# An antibody Fv against a bacterial HPr protein

At the centre of this site sat a leucine, projecting from a short helix into the place where the antibody's heavy and light chains met. It belonged to our target, an HPr family phosphocarrier protein from a Planctomycetota bacterium. Every structure and binding outcome here was computed by a model, and none was measured in the laboratory.

The target sequence: MEVERTVTVSNKYGLHARASTVLVKTATQYESDVRLGREGGDDFVDAKSILGIMSMGAECGANLCLKAEGADATDALDAISDLFKRKFDEE

The starting Fv: VH: QVQLVQSGAELKKPGSSVKVSCKASGYTLKFSIINWVKQAPGQGLEWIGRIDFRNGETHYNQDFKDKATLTVDKSTNTAYMELSSLRSEDTAVYYCARLDKLALADWGQGTLVTVSS VL: DIQMTQSPSTLSASVGDRVTITCKASENIYILLSWYQQKPGKAPKLLIYGADDLQTGVPSRFSGSGSGTDFTLTISSLQPDDFATYYCGQINLKGMTFGQGTKVEVK

In silico complex, binder last:
């Protein structure tokens, strides 16, 4: 029951400290496991871990793969995809 | 909740080394980042370093780079910290703690390491 | 390295008092600030994460506020169980740093 989505980092500064914190707080609202990795890559980090997200250092323009598993996985990825679409409210 | 259980107190002589263990029970540390913290008698908290259980990647406080070595054993769900070339100022309680979300949410009970002649 | 400076170092208070402890970061840490409580002989216990989010199981008399460089922990009505030492801490990719601690003791 794994759901996948592709998102694009479109906020100017990418997944720096603020955006990463917002992502973690959003992901944590869901019971599902949520992971984030670069599109086409095989190294995924826990989206509920601030250090995992920040260490990926995804820049503006990066394409990322979201994966979620659990009862609310679709809802989790919908919420996180929305953050990327809104550019983490950074504009 | 993650429960972190640390190895027992150690009495060591100067120049020796010690290896402290930190074992999780009730949950796997597969994606966990384990931090180590020093507290000398009567003093505050001092961060030593952290290790990512997933890939073994470490980051150290510069002050401990030549003192502490962090490792993990995935098969036993255990993190380790080795302190080398022990001196009296290494006498302290050492904690392991798991990063959850934005902070150190789960702490081990602490391991007293005493270094004396 | 980011320095965390707490004030005061020691605070004498009575049960029922409103207690305020401050923590100042040497540079902008956004809301990546946490508060910990420690009693003698015990491990630290997380109270507040993300500057103002209460950890599960922590009494609602504890609250946190602030962002950027200036942060505050408030105990709205001090209880006997709250006499302890409090630490703020920050985390980033380079590591963690803690404030020097604030001991809250019986007046």
């Amino acid at each position: 029951m794994e759901v996948e989505r592709t998102v694009t980092v479109s906020n100017k500064y990418g997944l720096h400290a603020r955006a990463s914190t917002v992502l973690v707080k959003t992901a944590t609202q869901y019971e599902s496991d949520v992971r984030l990795g670069r599109e086409g890559g095989d190294d995924f980090v826990d989206a509920k871990s601030i250090l995992g997200i920040m260490s990926m250092g995804a820049e503006c323009g990066a394409n990322l793969c979201l994966k979620a598993e659990g009862a609310d996985a679709t809802d989790a990825l919908d919420a996180i995809s929305d953050l990327f679409k809104r550019k983490f409210d950074e504009e | 909740q993650v429960q972190l259980v640390q190895s027992g107190a150690e009495l060591k002589k100067p120049g020796s080394s010690v290896k402290v263990s930190c074992k999780a029970s009730g949950y796997t540390l597969k994606f966990s980042i384990i931090n180590w913290v020093k507290q000398a008698p009567g003093q505050g908290l001092e961060w030593i370093g952290r290790i990512d259980f997933r890939n073994g990647e470490t980051h150290y406080n510069q002050d401990f780079k030549d003192k502490a070595t962090l490792t993990v054993d995935k098969s036993t769900n255990t993190a380790y910290m080795e302190l080398s070339s022990l001196r009296s100022e290494d006498t302290a309680v050492y904690y392991c703690a798991r990063l959850d979300k934005l902070a150190l949410a789960d702490w081990g009970q602490g391991t007293l390491v005493t270094v004396s002649s | 390295d980011i320095q965390m400076t707490q004030s005061p170092s020691t605070l004498s208070a009575s049960v029922g008092d409103r207690v305020t402890i401050t923590c100042k970061a040497s540079e902008n840490i956004y809301i990546l600030l946490s508060w910990y409580q420690q009693k003698p002989g015990k491990a630290p216990k997380l109270l507040i994460y993300g500057a103002d989010d209460l950890q599960t199981g922590v009494p609602s008399r504890f609250s946190g506020s602030g962002s950027g460089t200036d942060f505050t922990l408030t105990i709205s009505s001090l209880q006997p169980d709250d006499f302890a030492t409090y630490y703020c801490g920050q985390i980033n990719l380079k590591g963690m740093t803690f404030g020097q601690g604030t001991k809250v003791e019986v007046k």

Residues are numbered sequentially along each chain, not by an antibody scheme, and those marked heavy or light belong to the binder. That leucine was target Leu51, and around it gathered heavy Ile33, heavy Arg50, heavy Leu99 and light Ile91. Each mutant was compared with the working design, meaning the best one so far.

## The heavy CDR3 loop

We began with heavy p.Ala105Asp, at an alanine that had no steady contact with the target. The modelled interface deteriorated, and the mutant could not be placed reliably. The contacts did not explain this, though a new charge may have disturbed the loop.

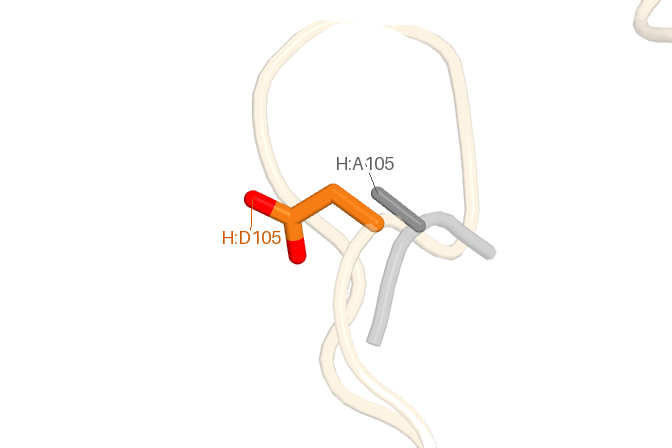
Heavy p.Ala105Asp, with the old side chain gray and the new one orange; target residues, blue in close-ups, are too distant to be drawn here. Each close-up shows one of several predicted models, with close polar atoms joined by dashes; the text follows the consensus of the predictions, so the two can differ.

Heavy p.Lys101Trp replaced a lysine that lay against target Thr28 and made backbone-to-backbone hydrogen bonds with target Lys48 and Ile50. This mutant was predicted to bind far more weakly. No trustworthy complex emerged, perhaps because the bulky indole could not fit while those backbone bonds held.

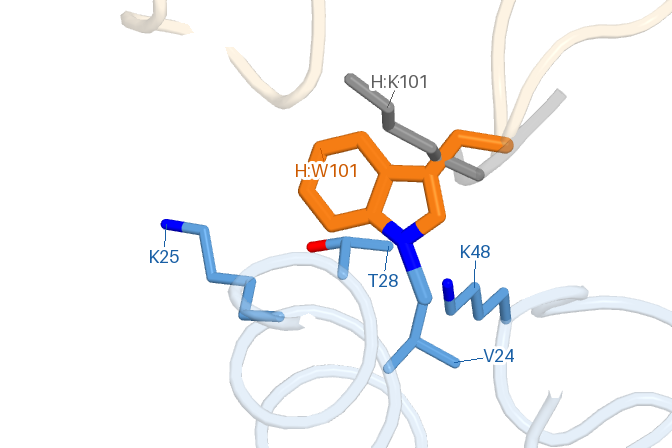
Heavy p.Lys101Trp beside target Val24, Lys25, Thr28 and Lys48.

Next door, heavy p.Leu102Arg changed a leucine nestled among target Thr21, Val24 and Ile50. The modelled interface deteriorated sharply, leaving the binding geometry uncertain. That largely nonpolar patch probably offered little to compensate for burying a charge.

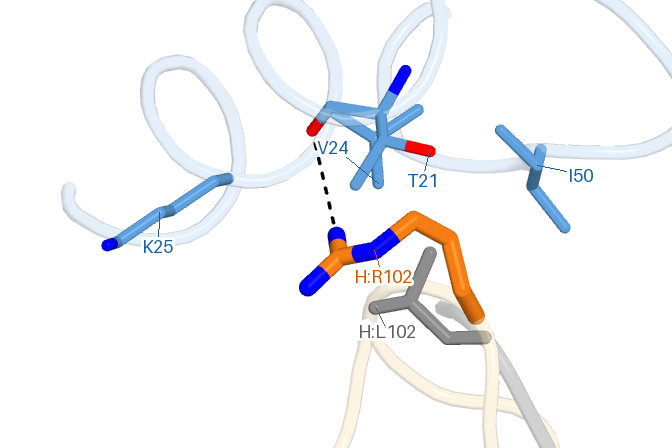
Heavy p.Leu102Arg with target Thr21, Val24, Lys25 and Ile50.

## The light chain against the short helix

Light p.Ile91Asp put a carboxylate where isoleucine had touched target Leu51. Predicted binding became much weaker, and the model found no dependable arrangement. Aspartate is costly to strip of water, and a leucine side chain presumably gave it nothing in return.

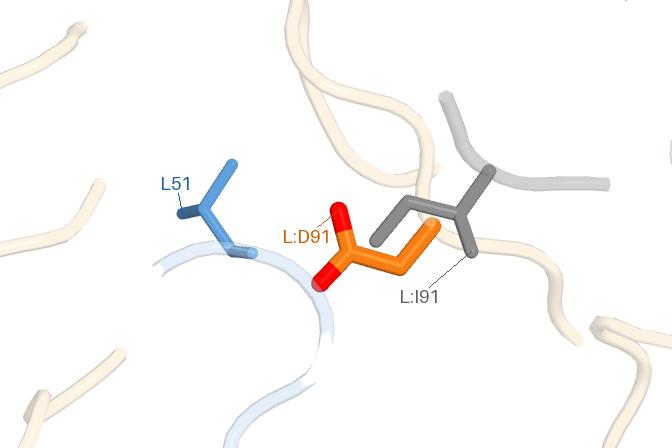
Light p.Ile91Asp next to target Leu51.

With light p.Leu32Phe, an aromatic ring replaced a leucine resting on target Ile50 and Met54. The result was a large deterioration of the modelled interface. Its contacts could not be read with confidence, but since both residues are hydrophobic, size or shape was the likely difficulty.

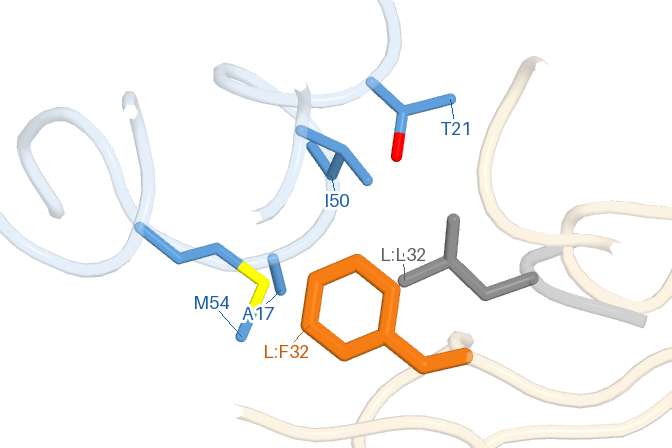
Light p.Leu32Phe among target Ala17, Thr21, Ile50 and Met54.

## Around the target's basic side chains

Heavy p.Asp100Tyr changed an aspartate that had no consistent partner on the target. The mutant was predicted to bind far more tightly and became the working design. The tyrosine lay against target Lys48, while light Leu32 lost contact with target Ile50. An aromatic face can cover a lysine's hydrocarbon stem and attract its charge, which may account for the gain.

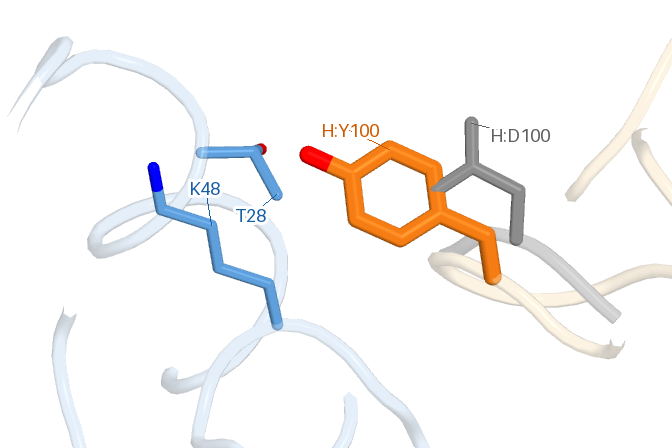
Heavy p.Asp100Tyr with target Thr28 and Lys48.

Heavy p.Phe31Tyr added a hydroxyl to a ring already leaning on target Arg35. The modelled interface improved, and this substitution was carried forward too. The tyrosine kept the same partner, so the contacts left the gain unexplained; a more polar ring may have suited this charged surface.

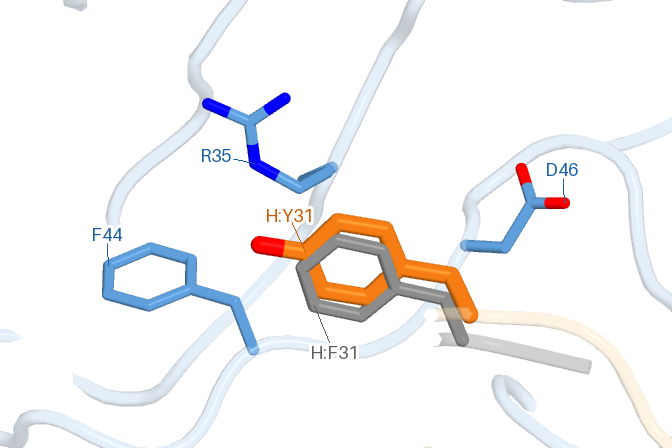
Heavy p.Phe31Tyr near target Arg35, Phe44 and Asp46.

Light p.Asp53Asn exchanged an acid for its amide at a salt bridge with target Lys25. Much weaker binding was predicted. The asparagine only grazed the lysine, and because the side chain had hardly changed in size, the missing charge was the likely cause.

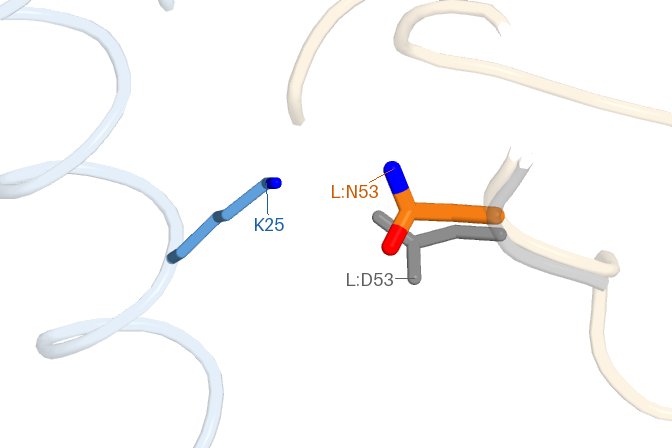
Light p.Asp53Asn opposite target Lys25.

Heavy p.Tyr31Gly removed the side chain that lay on target Arg35. The modelled interface deteriorated greatly. Glycine made no lasting contact, and the effects spread: heavy Tyr100 left target Lys48 and light Tyr30 left target Thr21, although light Ile31 gained target Thr21 and light Leu32 regained target Ile50. A ring here, whether phenylalanine or tyrosine, may have helped seat the whole Fv.

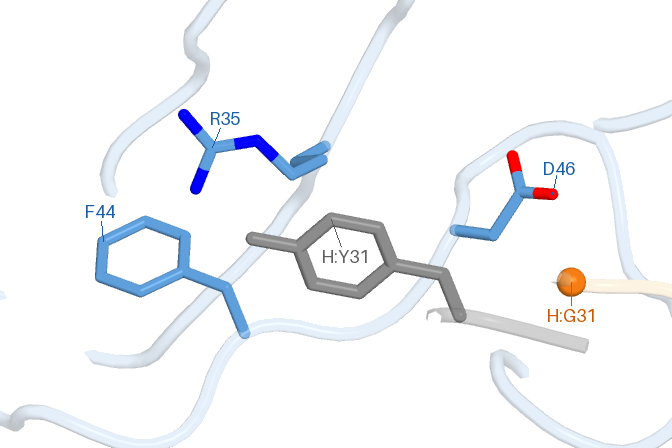
Heavy p.Tyr31Gly with target Arg35, Phe44 and Asp46.

## Along the helix from target Ala17 to Thr28

Heavy p.Lys101Ile returned to the lysine that touched target Thr28 and bonded through its backbone to target Lys48 and Ile50. The mutant was predicted to bind more weakly. Isoleucine preserved all of this and also reached target Val24, but heavy Leu102 lost its own contact with that valine. Taken with the tryptophan result, this suggested that a slender, flexible side chain fitted best, though lysine's charge may also have mattered.

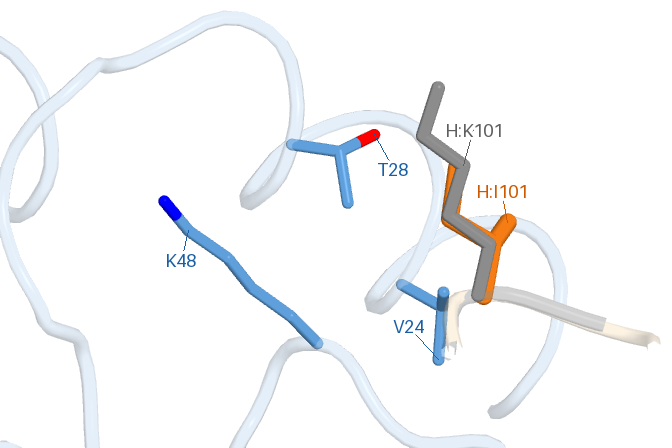
Heavy p.Lys101Ile beside target Val24, Thr28 and Lys48.

Light p.Tyr30His altered a ring that spanned target Ala17, Arg18 and Thr21 in the working design. Here the modelled interface deteriorated. Histidine merely brushed target Ala17, while light Ile31 picked up target Thr21. The smaller, more polar ring probably covered too little of the helix.

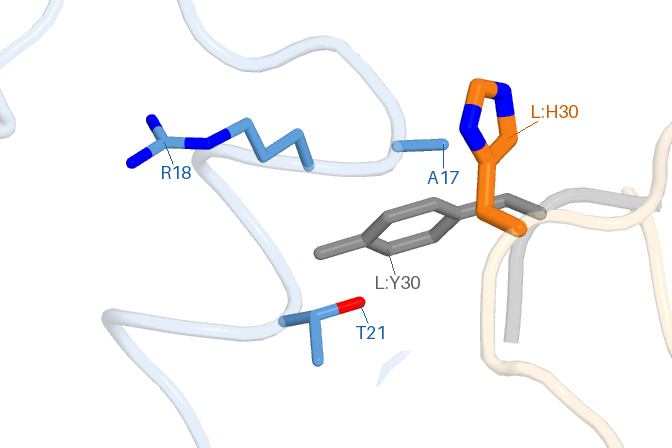
Light p.Tyr30His with target Ala17, Arg18 and Thr21.

In heavy p.Tyr100Leu, an aliphatic side chain replaced the ring lying on target Lys48. Predicted binding weakened greatly, and the leucine scarcely reached the lysine. With both aspartate and leucine well behind tyrosine, the position seemed to reward the ring's reach or aromatic face, beyond simply being uncharged.

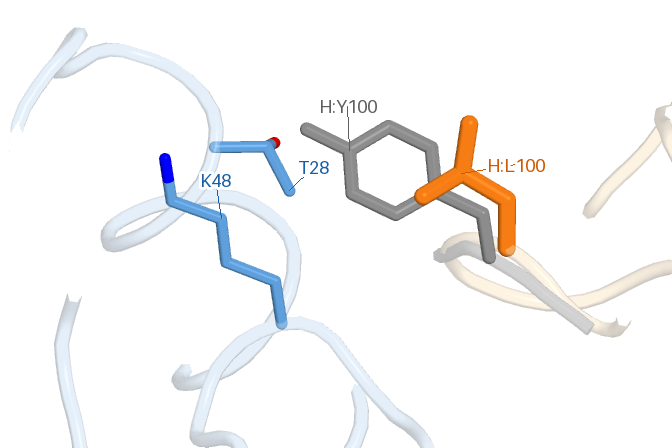
Heavy p.Tyr100Leu near target Thr28 and Lys48.

## The heavy chain around target Leu51

Heavy p.Leu99Asn introduced an amide where leucine had pressed against target Leu51. The modelled interface improved, and the mutant became the working design. Asparagine still touched that leucine, and it added hydrogen bonds to target Ser49 and to the backbone of target Ile50 and Leu51. Elsewhere, heavy Leu102 gained contact with target Lys25, light Ile31 with target Thr21, and light Ile91 with target Ile50. Backbone NH groups in a helix's first turn lack partners within the helix, so the amide probably helped cap it.

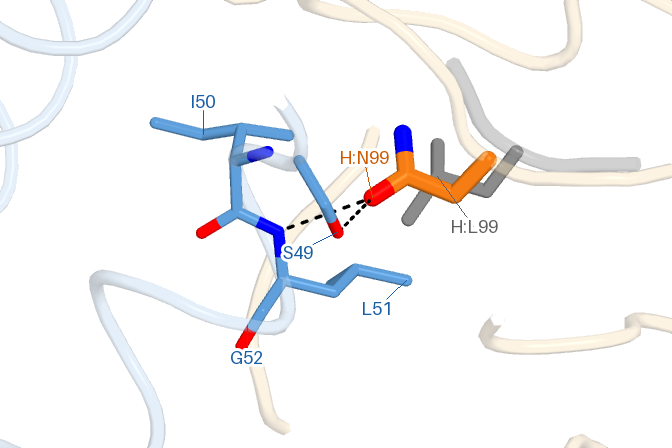
Heavy p.Leu99Asn with target Ser49, Ile50, Leu51 and Gly52.

Heavy p.Ile33Val shortened another side chain in contact with target Leu51. Predicted binding was essentially unchanged, so the working design kept its isoleucine. Valine still reached the leucine, suggesting that the extra carbon contributed little.

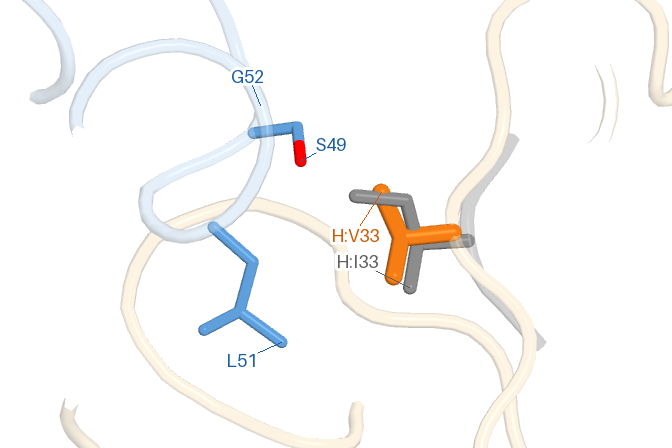
Heavy p.Ile33Val beside target Ser49, Leu51 and Gly52.

Heavy p.Ile33Gln swapped that same isoleucine on target Leu51 for a longer, polar residue. The modelled interface stayed about as good, and the substitution was not kept. Glutamine maintained the packing and formed a hydrogen bond to target Ser49, whose benefit may have been offset by the cost of desolvating and ordering a flexible side chain.

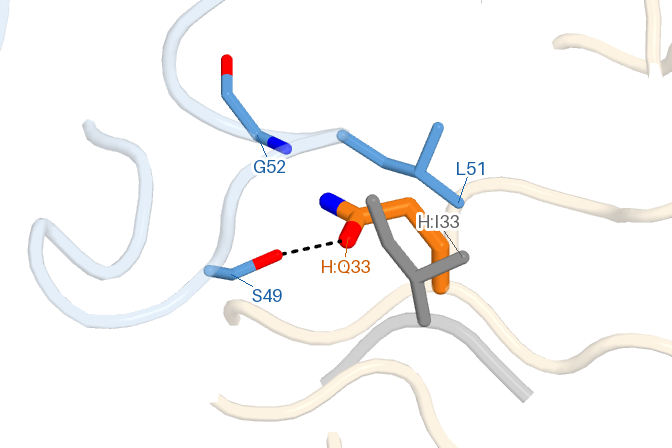
Heavy p.Ile33Gln beside target Ser49, Leu51 and Gly52.

## The interface as a whole

The best design overall carried heavy p.Phe31Tyr + p.Leu99Asn + p.Asp100Tyr, with the light chain unchanged. Its interface was modelled with confidence, and it was predicted to bind far more tightly than the starting Fv.

Its sequence: VH: QVQLVQSGAELKKPGSSVKVSCKASGYTLKYSIINWVKQAPGQGLEWIGRIDFRNGETHYNQDFKDKATLTVDKSTNTAYMELSSLRSEDTAVYYCARNYKLALADWGQGTLVTVSS VL: DIQMTQSPSTLSASVGDRVTITCKASENIYILLSWYQQKPGKAPKLLIYGADDLQTGVPSRFSGSGSGTDFTLTISSLQPDDFATYYCGQINLKGMTFGQGTKVEVK

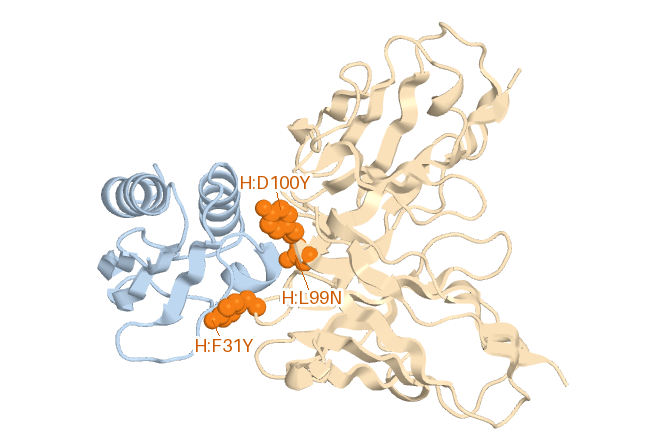
The whole final complex, with the target pale blue, the binder pale orange and the side chains that differ from the start as orange spheres.

So what did this target want from a binder? At the centre, the predictions favored aliphatic side chains against target Ile50, Leu51 and Met54, supplied by heavy Leu102, light Ile91 and light Leu32. Within that nonpolar setting they preferred a small amide, heavy Asn99, bonded to target Ser49 and the start of the helix. Heavy position 33 was tolerant, accepting isoleucine, valine or glutamine.

Around the centre, they favored tyrosines at heavy 100 against target Lys48, at heavy 31 against target Arg35, and at light 30 against target Arg18 and Thr21. They also favored an acid at light 53 for target Lys25, and a flexible lysine at heavy 101, where the two backbones paired.

The predictions argued against putting charge into the nonpolar contacts or an acid at heavy 105, against bulky rings at light 32 and heavy 101, and against isoleucine at heavy 101. Neutralizing light Asp53 or trading those tyrosines for the smaller side chains tried was likewise expected to weaken binding.